The starting design is a nanobody against the signal recognition particle 19 kDa protein from Thermoprotei.

Target sequence: MNFFPKRILWLSYFDPNIPRRLGRRIPKKSLIRRPRPEEILEACKSLGIKCEINKEKRYPRLWYQESFMITAYYDGKKTELIKSLLKILQNIIRK

Starting nanobody: EVQLVESGGGLVQPGGSLRLSCAASGFPLELAQMSWVRQAPGKGLEWVSYISLEGSTINYADSVKGRFTISRDNSKNTLYLQMNSLRAEDTASYYCARVDYSPTYFSVWGQGTLVTVSS

A model of the two together, with the target as the first chain:
Amino acid sequence: MNFFPKRILWLSYFDPNIPRRLGRRIPKKSLIRRPRPEEILEACKSLGIKCEINKEKRYPRLWYQESFMITAYYDGKKTELIKSLLKILQNIIRK
Amino acid sequence: EVQLVESGGGLVQPGGSLRLSCAASGFPLELAQMSWVRQAPGKGLEWVSYISLEGSTINYADSVKGRFTISRDNSKNTLYLQMNSLRAEDTASYYCARVDYSPTYFSVWGQGTLVTVSS
Repeated sequence: MNFFPKRILWLSYFDPNIPRRLGRRIPKKSLIRRPRPEEILEACKSLGIKCEINKEKRYPRLWYQESFMITAYYDGKKTELIKSLLKILQNIIRK
Repeated sequence: EVQLVESGGGLVQPGGSLRLSCAASGFPLELAQMSWVRQAPGKGLEWVSYISLEGSTINYADSVKGRFTISRDNSKNTLYLQMNSLRAEDTASYYCARVDYSPTYFSVWGQGTLVTVSS
């Protein structure tokens, strides 16, 4: 157990302005806007999780929208990771 | 300031039980990956147990599996290690640690609590 497994996340998971069918994985009103990639990295750092951002296009349906891939090194459930990242992002992206 | 403080160590006979506590301050324990690590006298560090953010994954070293249980109480911001069926080889200083980036790297440590298993 020298390395955590990879969990693939998408920036669209955290976008309050898209429907769940198009990728949202958070409650609609839990954030006021989609996080910037650097805010995702800050949230990862706060949790002690290594994250990498890949800005290359991955999905043909989203080629008009930059859908950044996030690789998180984490052994727990992806749903747990999304929930925890959201809690930190709510503090970063507040008014 | 971020702090971890272990307690609950002591002298116990083989076959006995102890519960270690790790009080966290300066951060919410539920937003951290945590491990217990031990160091026997004159030996290197040995990883004991891991718990993920909300506990969806819990892992144990083979040497303690079935005897030790990691848990936490988020309302008290405290991590626990229940140690049952203790053996002489469990004698060590026990540390709780916040995991950072990899399973074997820890950014924050406590001062440790000594467990001695002796007849």

Numbering runs sequentially along each chain, with no antibody scheme. The binder's CDR2 lies against target Y74, D75, K77, E80 and K83, while CDR1 reaches the target's helical residues L47 and S84. CDR3 covers target N2 to F4 and the loop from G48 to K50. Nothing here is measured: every structure and binding outcome is computed.

Each variant is compared with the parent sequence, the best design so far. Substitutions are always in the binder.

## Variant 1

Problem: Would L31M with S56W tighten or loosen the predicted grip?

Solution: Loosen it greatly, leaving no reliable pose. Binder L31 rests on target L47 and S84, while S56 hydrogen-bonds to target E80 and the K77 backbone. Tryptophan removes that hydroxyl and may crowd the site, though either substitution could be responsible.

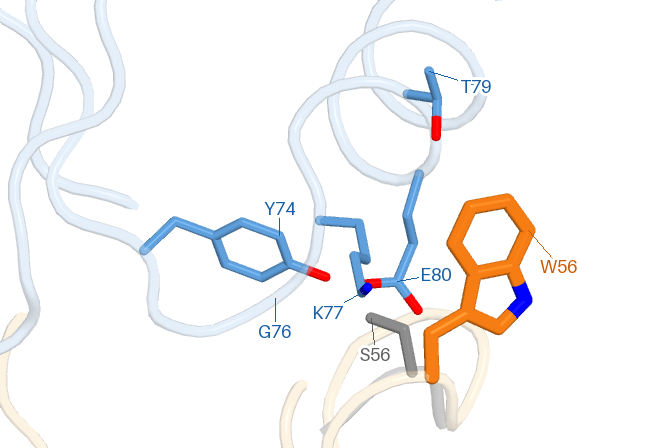
S56W near target K77 and E80, with the old side chain gray, the new one orange and target residues blue. Each close-up shows one of several predicted models, with close polar atoms joined by dashes; the text goes by what most predictions agree on, which may be fewer bonds.

## Variant 2

Problem: What would you expect L53Y with Y101R to do to binding?

Solution: Probably weaken it sharply; the placement becomes uncertain. Binder L53 nestles among target L47, Y74 and E80, and Y101 lies along target G48, I49 and K50. Tyrosine may be too bulky, and arginine would bring positive charge near that lysine.

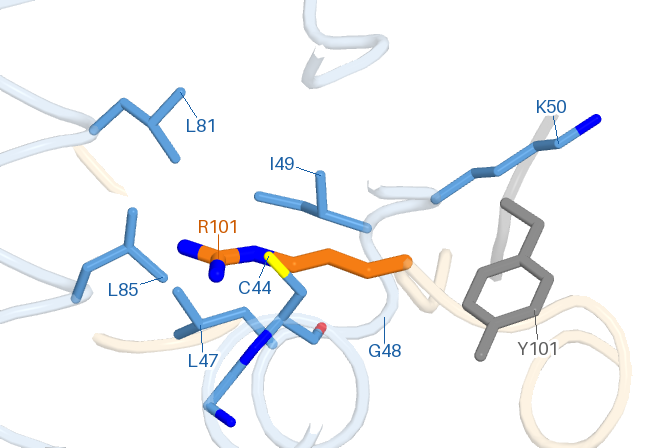
Y101R, laid onto the parent's pose, near target G48, I49 and K50.

## Variant 3

Problem: Does the L53W, Y101A variant gain or lose predicted affinity?

Solution: It loses a great deal, and no dependable pose emerges. Tryptophan enlarges the side chain beside target Y74, while alanine removes the ring covering target I49 and K50.

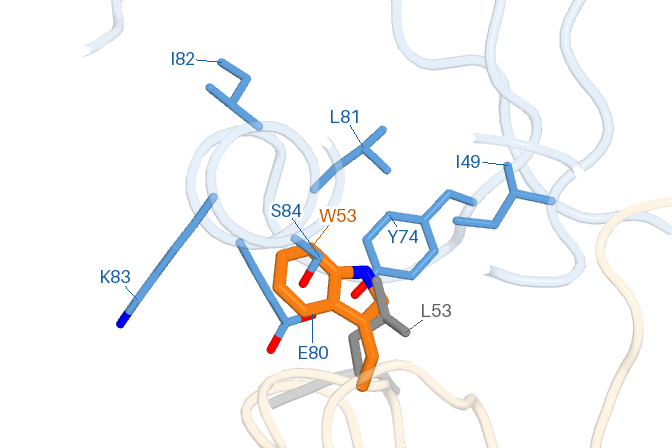
L53W, laid onto the parent's pose, near target I49, Y74 and E80.

## Variant 4

Problem: How does S52R with E54I compare with the parent sequence?

Solution: It probably underperforms by far, with no trustworthy pose. Binder S52 hydrogen-bonds to target E80, and E54 forms a salt bridge with target K83. Arginine may not fit the serine's space, and isoleucine cannot pair with lysine.

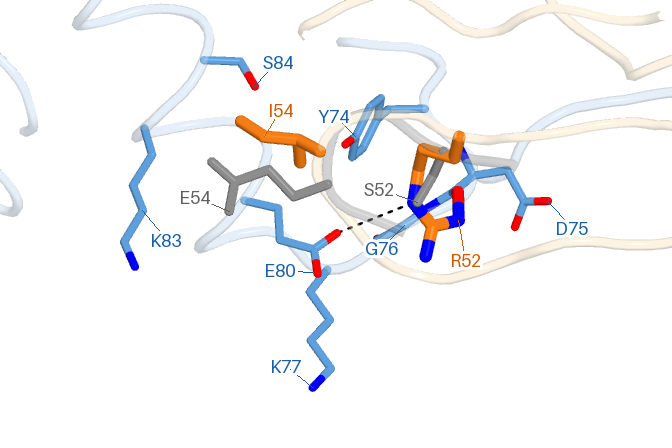
S52R and E54I near target Y74, E80 and K83.

## Variant 5

Problem: Would L53W alone tighten or loosen the modelled grip?

Solution: Loosen it greatly. This substitution is enough to unsettle the pose, suggesting that the space between target L47, Y74 and E80 cannot take a large ring.

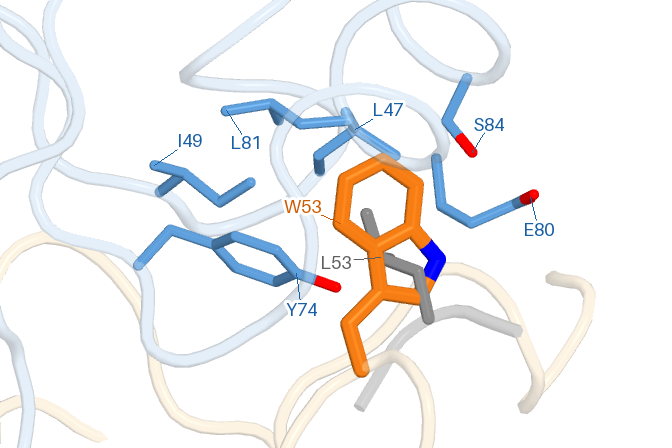
L53W near target L47, Y74 and E80.

## Variant 6

Problem: What should L53V with S102L do to predicted binding?

Solution: Weaken it sharply, leaving the pose unresolved. Valine shortens the side chain reaching toward target L47 and Y74. Leucine adds bulk where binder S102 only grazes target F4.

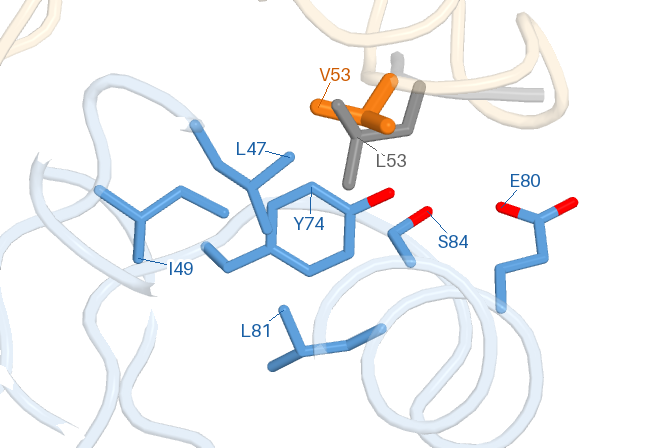
L53V near target L47, I49 and Y74.

## Variant 7

Problem: Does L53V alone gain or lose predicted affinity?

Solution: It loses heavily, again without a reliable pose. Valine is hydrophobic but shorter and branched nearer the backbone, so leucine's shape appears to matter beside target L47 and Y74.

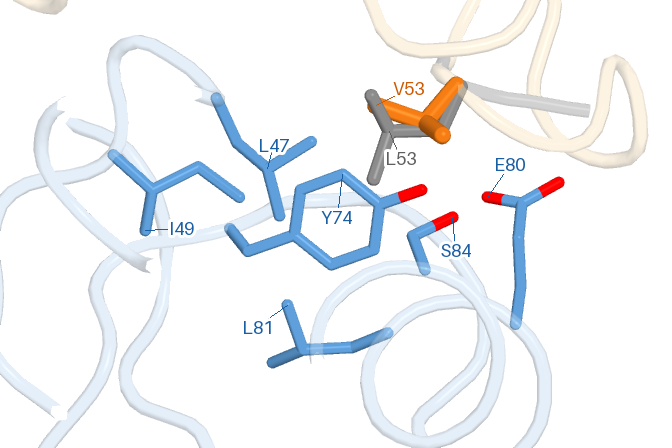
L53V, laid onto the parent's pose, near target L47, Y74 and E80.

## Variant 8

Problem: Evaluate Y101D with S102K against the parent sequence.

Solution: It probably underperforms, and its placement is uncertain. Aspartate might complement target K50, but it gives up the ring lying over target G48 to K50. Lysine adds a charge near the hydrophobic target F4.

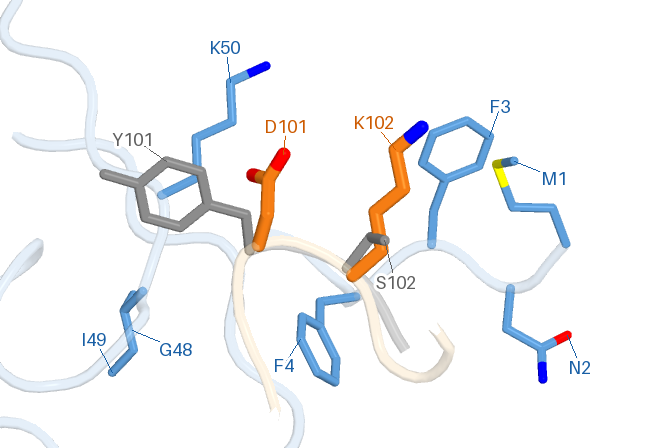
Y101D and S102K near target F4, I49 and K50.

## Variant 9

Problem: Would T57S tighten or loosen the predicted grip?

Solution: Tighten it. Threonine hydrogen-bonds to the backbone of target D75, whereas serine bonds to its side chain and still packs against it. Shedding the methyl group may let the hydroxyl turn toward the carboxylate. T57S joins the parent sequence.

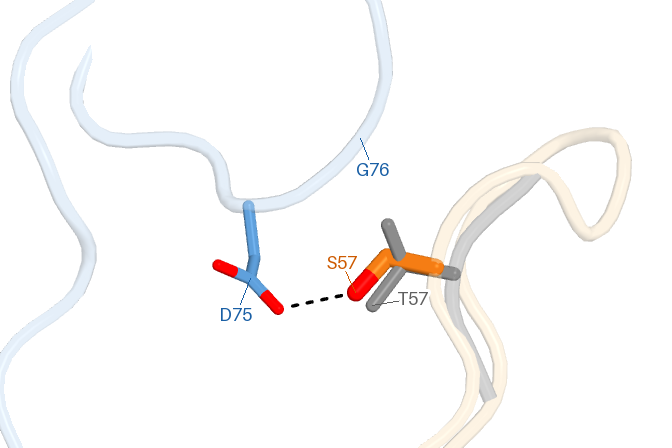
T57S beside target D75 and G76.

## Variant 10

Problem: What would you expect D100T with P103L to do to binding?

Solution: Probably weaken it. Threonine sits more closely on target G48, but leucine touches target M1 and N2 where proline covered N2, F3 and F4. Binder Q33 also leaves target F4. The lost aromatic packing may outweigh the gains.

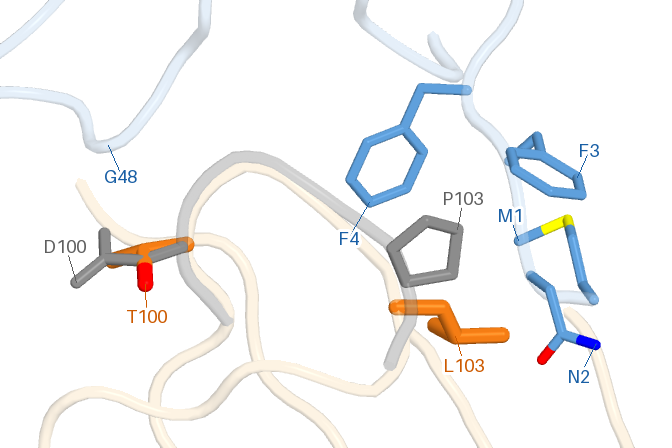
P103L and D100T near target M1 to F4 and G48.

## Variant 11

Problem: Does the G55A, S57N variant gain or lose predicted affinity?

Solution: It loses affinity. Asparagine hydrogen-bonds to both the backbone and side chain of target D75, but position 55 loses its backbone hydrogen bond to target E80. The loop may need glycine's flexibility, although G55A is not tested alone.

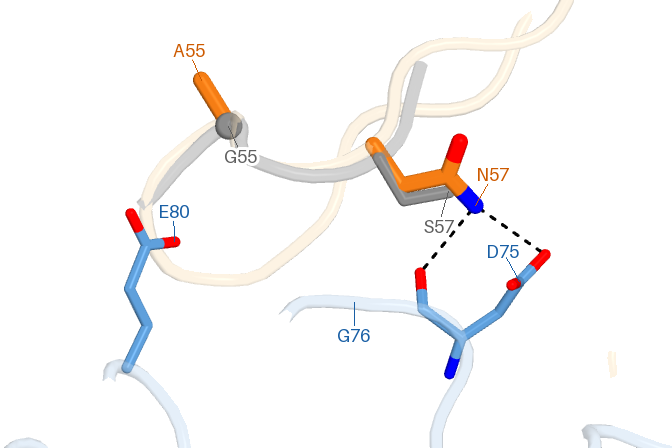
S57N and G55A near target D75, G76 and E80.

## Variant 12

Problem: How does Q33V fare against the parent sequence?

Solution: It probably underperforms by a wide margin. Glutamine touches target F4 and Y74 and hydrogen-bonds to the target G48 backbone; valine keeps only Y74. Binder E30 also loses its salt bridge with target K87. Reach and a polar tip both seem useful here.

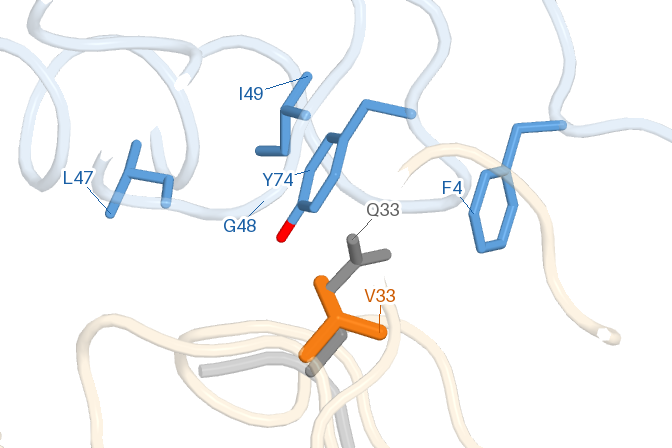
Q33V near target F4, G48 and Y74.

## Variant 13

Problem: Would S102T with Y105E tighten or loosen the modelled grip?

Solution: Tighten it, though the substituted residues' contacts do not explain why. Position 102 still only brushes target F4, and 105 has no lasting contact. Elsewhere, binder L31 and E54 gain packing on target K87 and K83 respectively, while binder Q33 leaves F4. Both substitutions are carried forward.

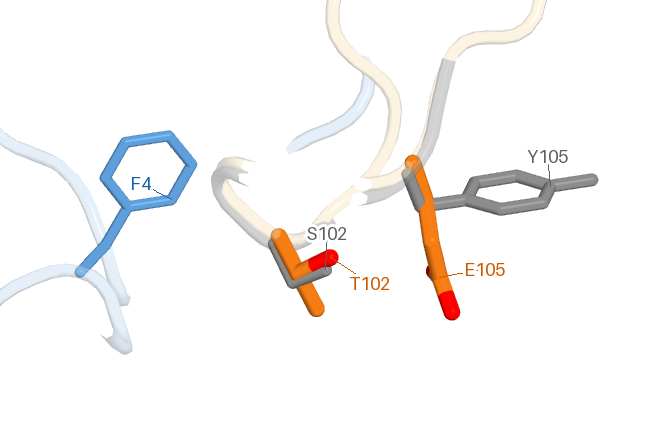
S102T and Y105E, with target F4.

## Variant 14

Problem: What should P103R do to predicted binding?

Solution: Weaken it sharply. Proline lies against target N2, F3 and F4, whereas arginine finds no stable partner. Binder Y101 also slips off target G48 and I49, suggesting a wider disturbance of CDR3.

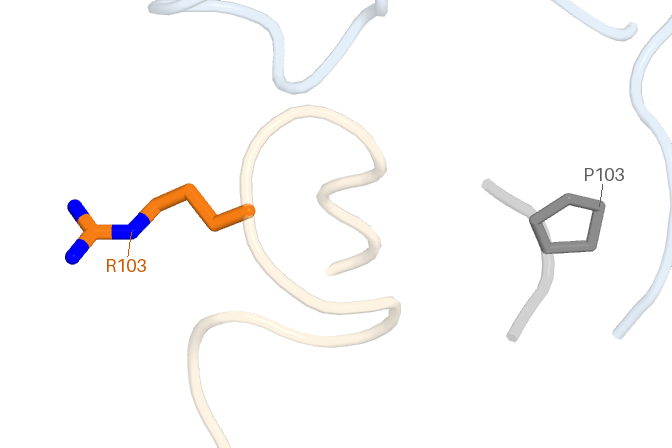
P103R, with the parent laid onto the new pose and no target residue close enough to draw.

## Variant 15

Problem: Does the S52P, E54D variant gain or lose predicted affinity?

Solution: It loses heavily, with no convincing pose. Proline removes the hydroxyl that bonds to target E80 and may distort CDR2. Aspartate keeps the charge but may fall short of target K83.

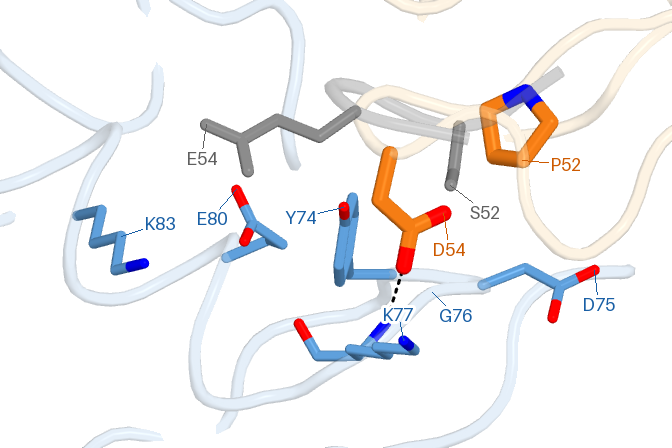
E54D and S52P near target Y74, E80 and K83.

## Variant 16

Problem: Evaluate E30W with L53Q against the parent sequence.

Solution: It probably underperforms by far. Tryptophan trades a salt bridge with target K87 for packing on K87 and I88. Glutamine replaces leucine's packing with hydrogen bonds to target Y74 and the L47 backbone. Binder L31 loses its hold on target L47, S84 and K87, so the new contacts seem a poor exchange.

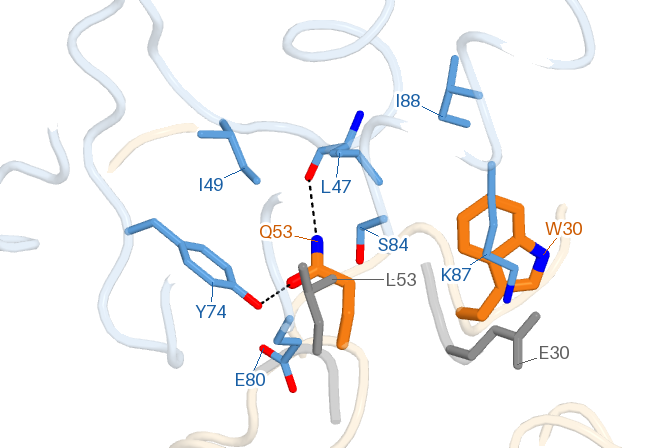
L53Q and E30W near target L47, Y74, K87 and I88.

## Variant 17

Problem: Would D100Q with P103R tighten or loosen the predicted grip?

Solution: Tighten it. Arginine now forms a salt bridge with target D75, packs on target N2 and F4, and makes a backbone hydrogen bond with N2. Binder N59 gives up its bond to D75. Glutamine only skims target K45 and G48, yet P103R without it fares badly; removing the nearby aspartate may free the arginine to reach across. Both substitutions enter the parent sequence.

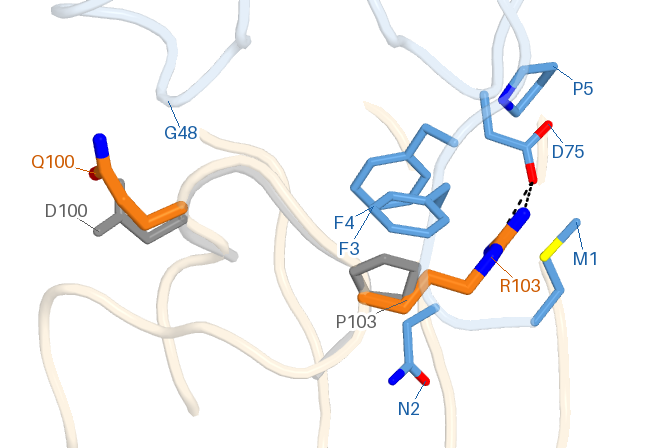
P103R and D100Q near target N2, F4, G48 and D75.

## Variant 18

Problem: What would you expect S57L with R103K to do to binding?

Solution: Probably weaken it. Leucine touches target D75 but cannot hydrogen-bond through its side chain. Lysine keeps the backbone bond to target N2 and packing on F4, but loses the salt bridge. Binder Y50 also leaves D75, so the cost likely centers on that aspartate.

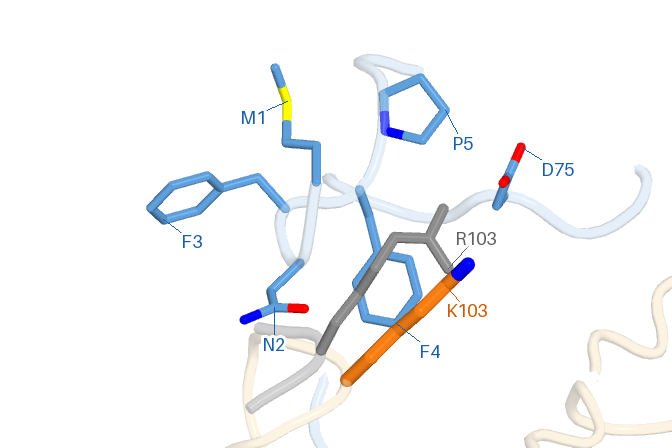
R103K near target N2, F4 and D75.

## What this target wants

The best design is variant 17, carrying T57S, D100Q, S102T, P103R and Y105E. It is predicted to bind far better than the start, with a confidently modelled interface.

Final sequence: EVQLVESGGGLVQPGGSLRLSCAASGFPLELAQMSWVRQAPGKGLEWVSYISLEGSSINYADSVKGRFTISRDNSKNTLYLQMNSLRAEDTASYYCARVQYTRTEFSVWGQGTLVTVSS

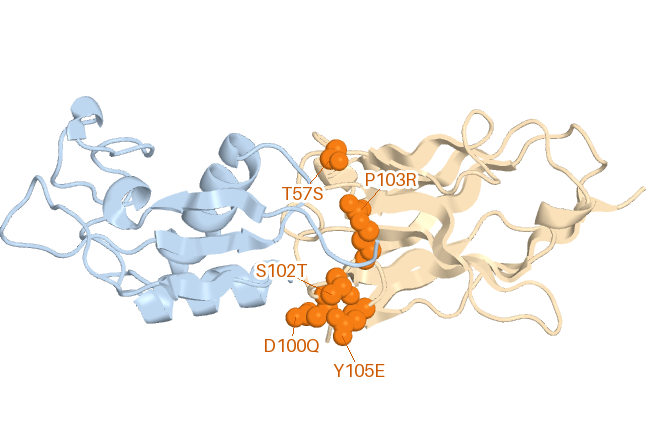
The final complex, with the target pale blue, the binder pale orange and the changed side chains as orange spheres.

The predictions favor leucine at binder position 53, against target L47 and Y74, and glutamine at 33, reaching the target backbone at L47 and G48. Target D75 suits a small hydroxyl at binder 57 and arginine at 103, provided the arginine comes with Q100.

Less directly, since they change only in pairs, the predictions favor keeping the binder's small S52, G55 and S56 around target E80, its acidic E30 and E54 opposite target K87 and K83, its hydrophobic L31 on target L47, and its aromatic Y101 over target G48 to K50.

They argue against resizing L53, shortening Q33, crowding CDR2 and exchanging the polar partners of target D75 for packing alone.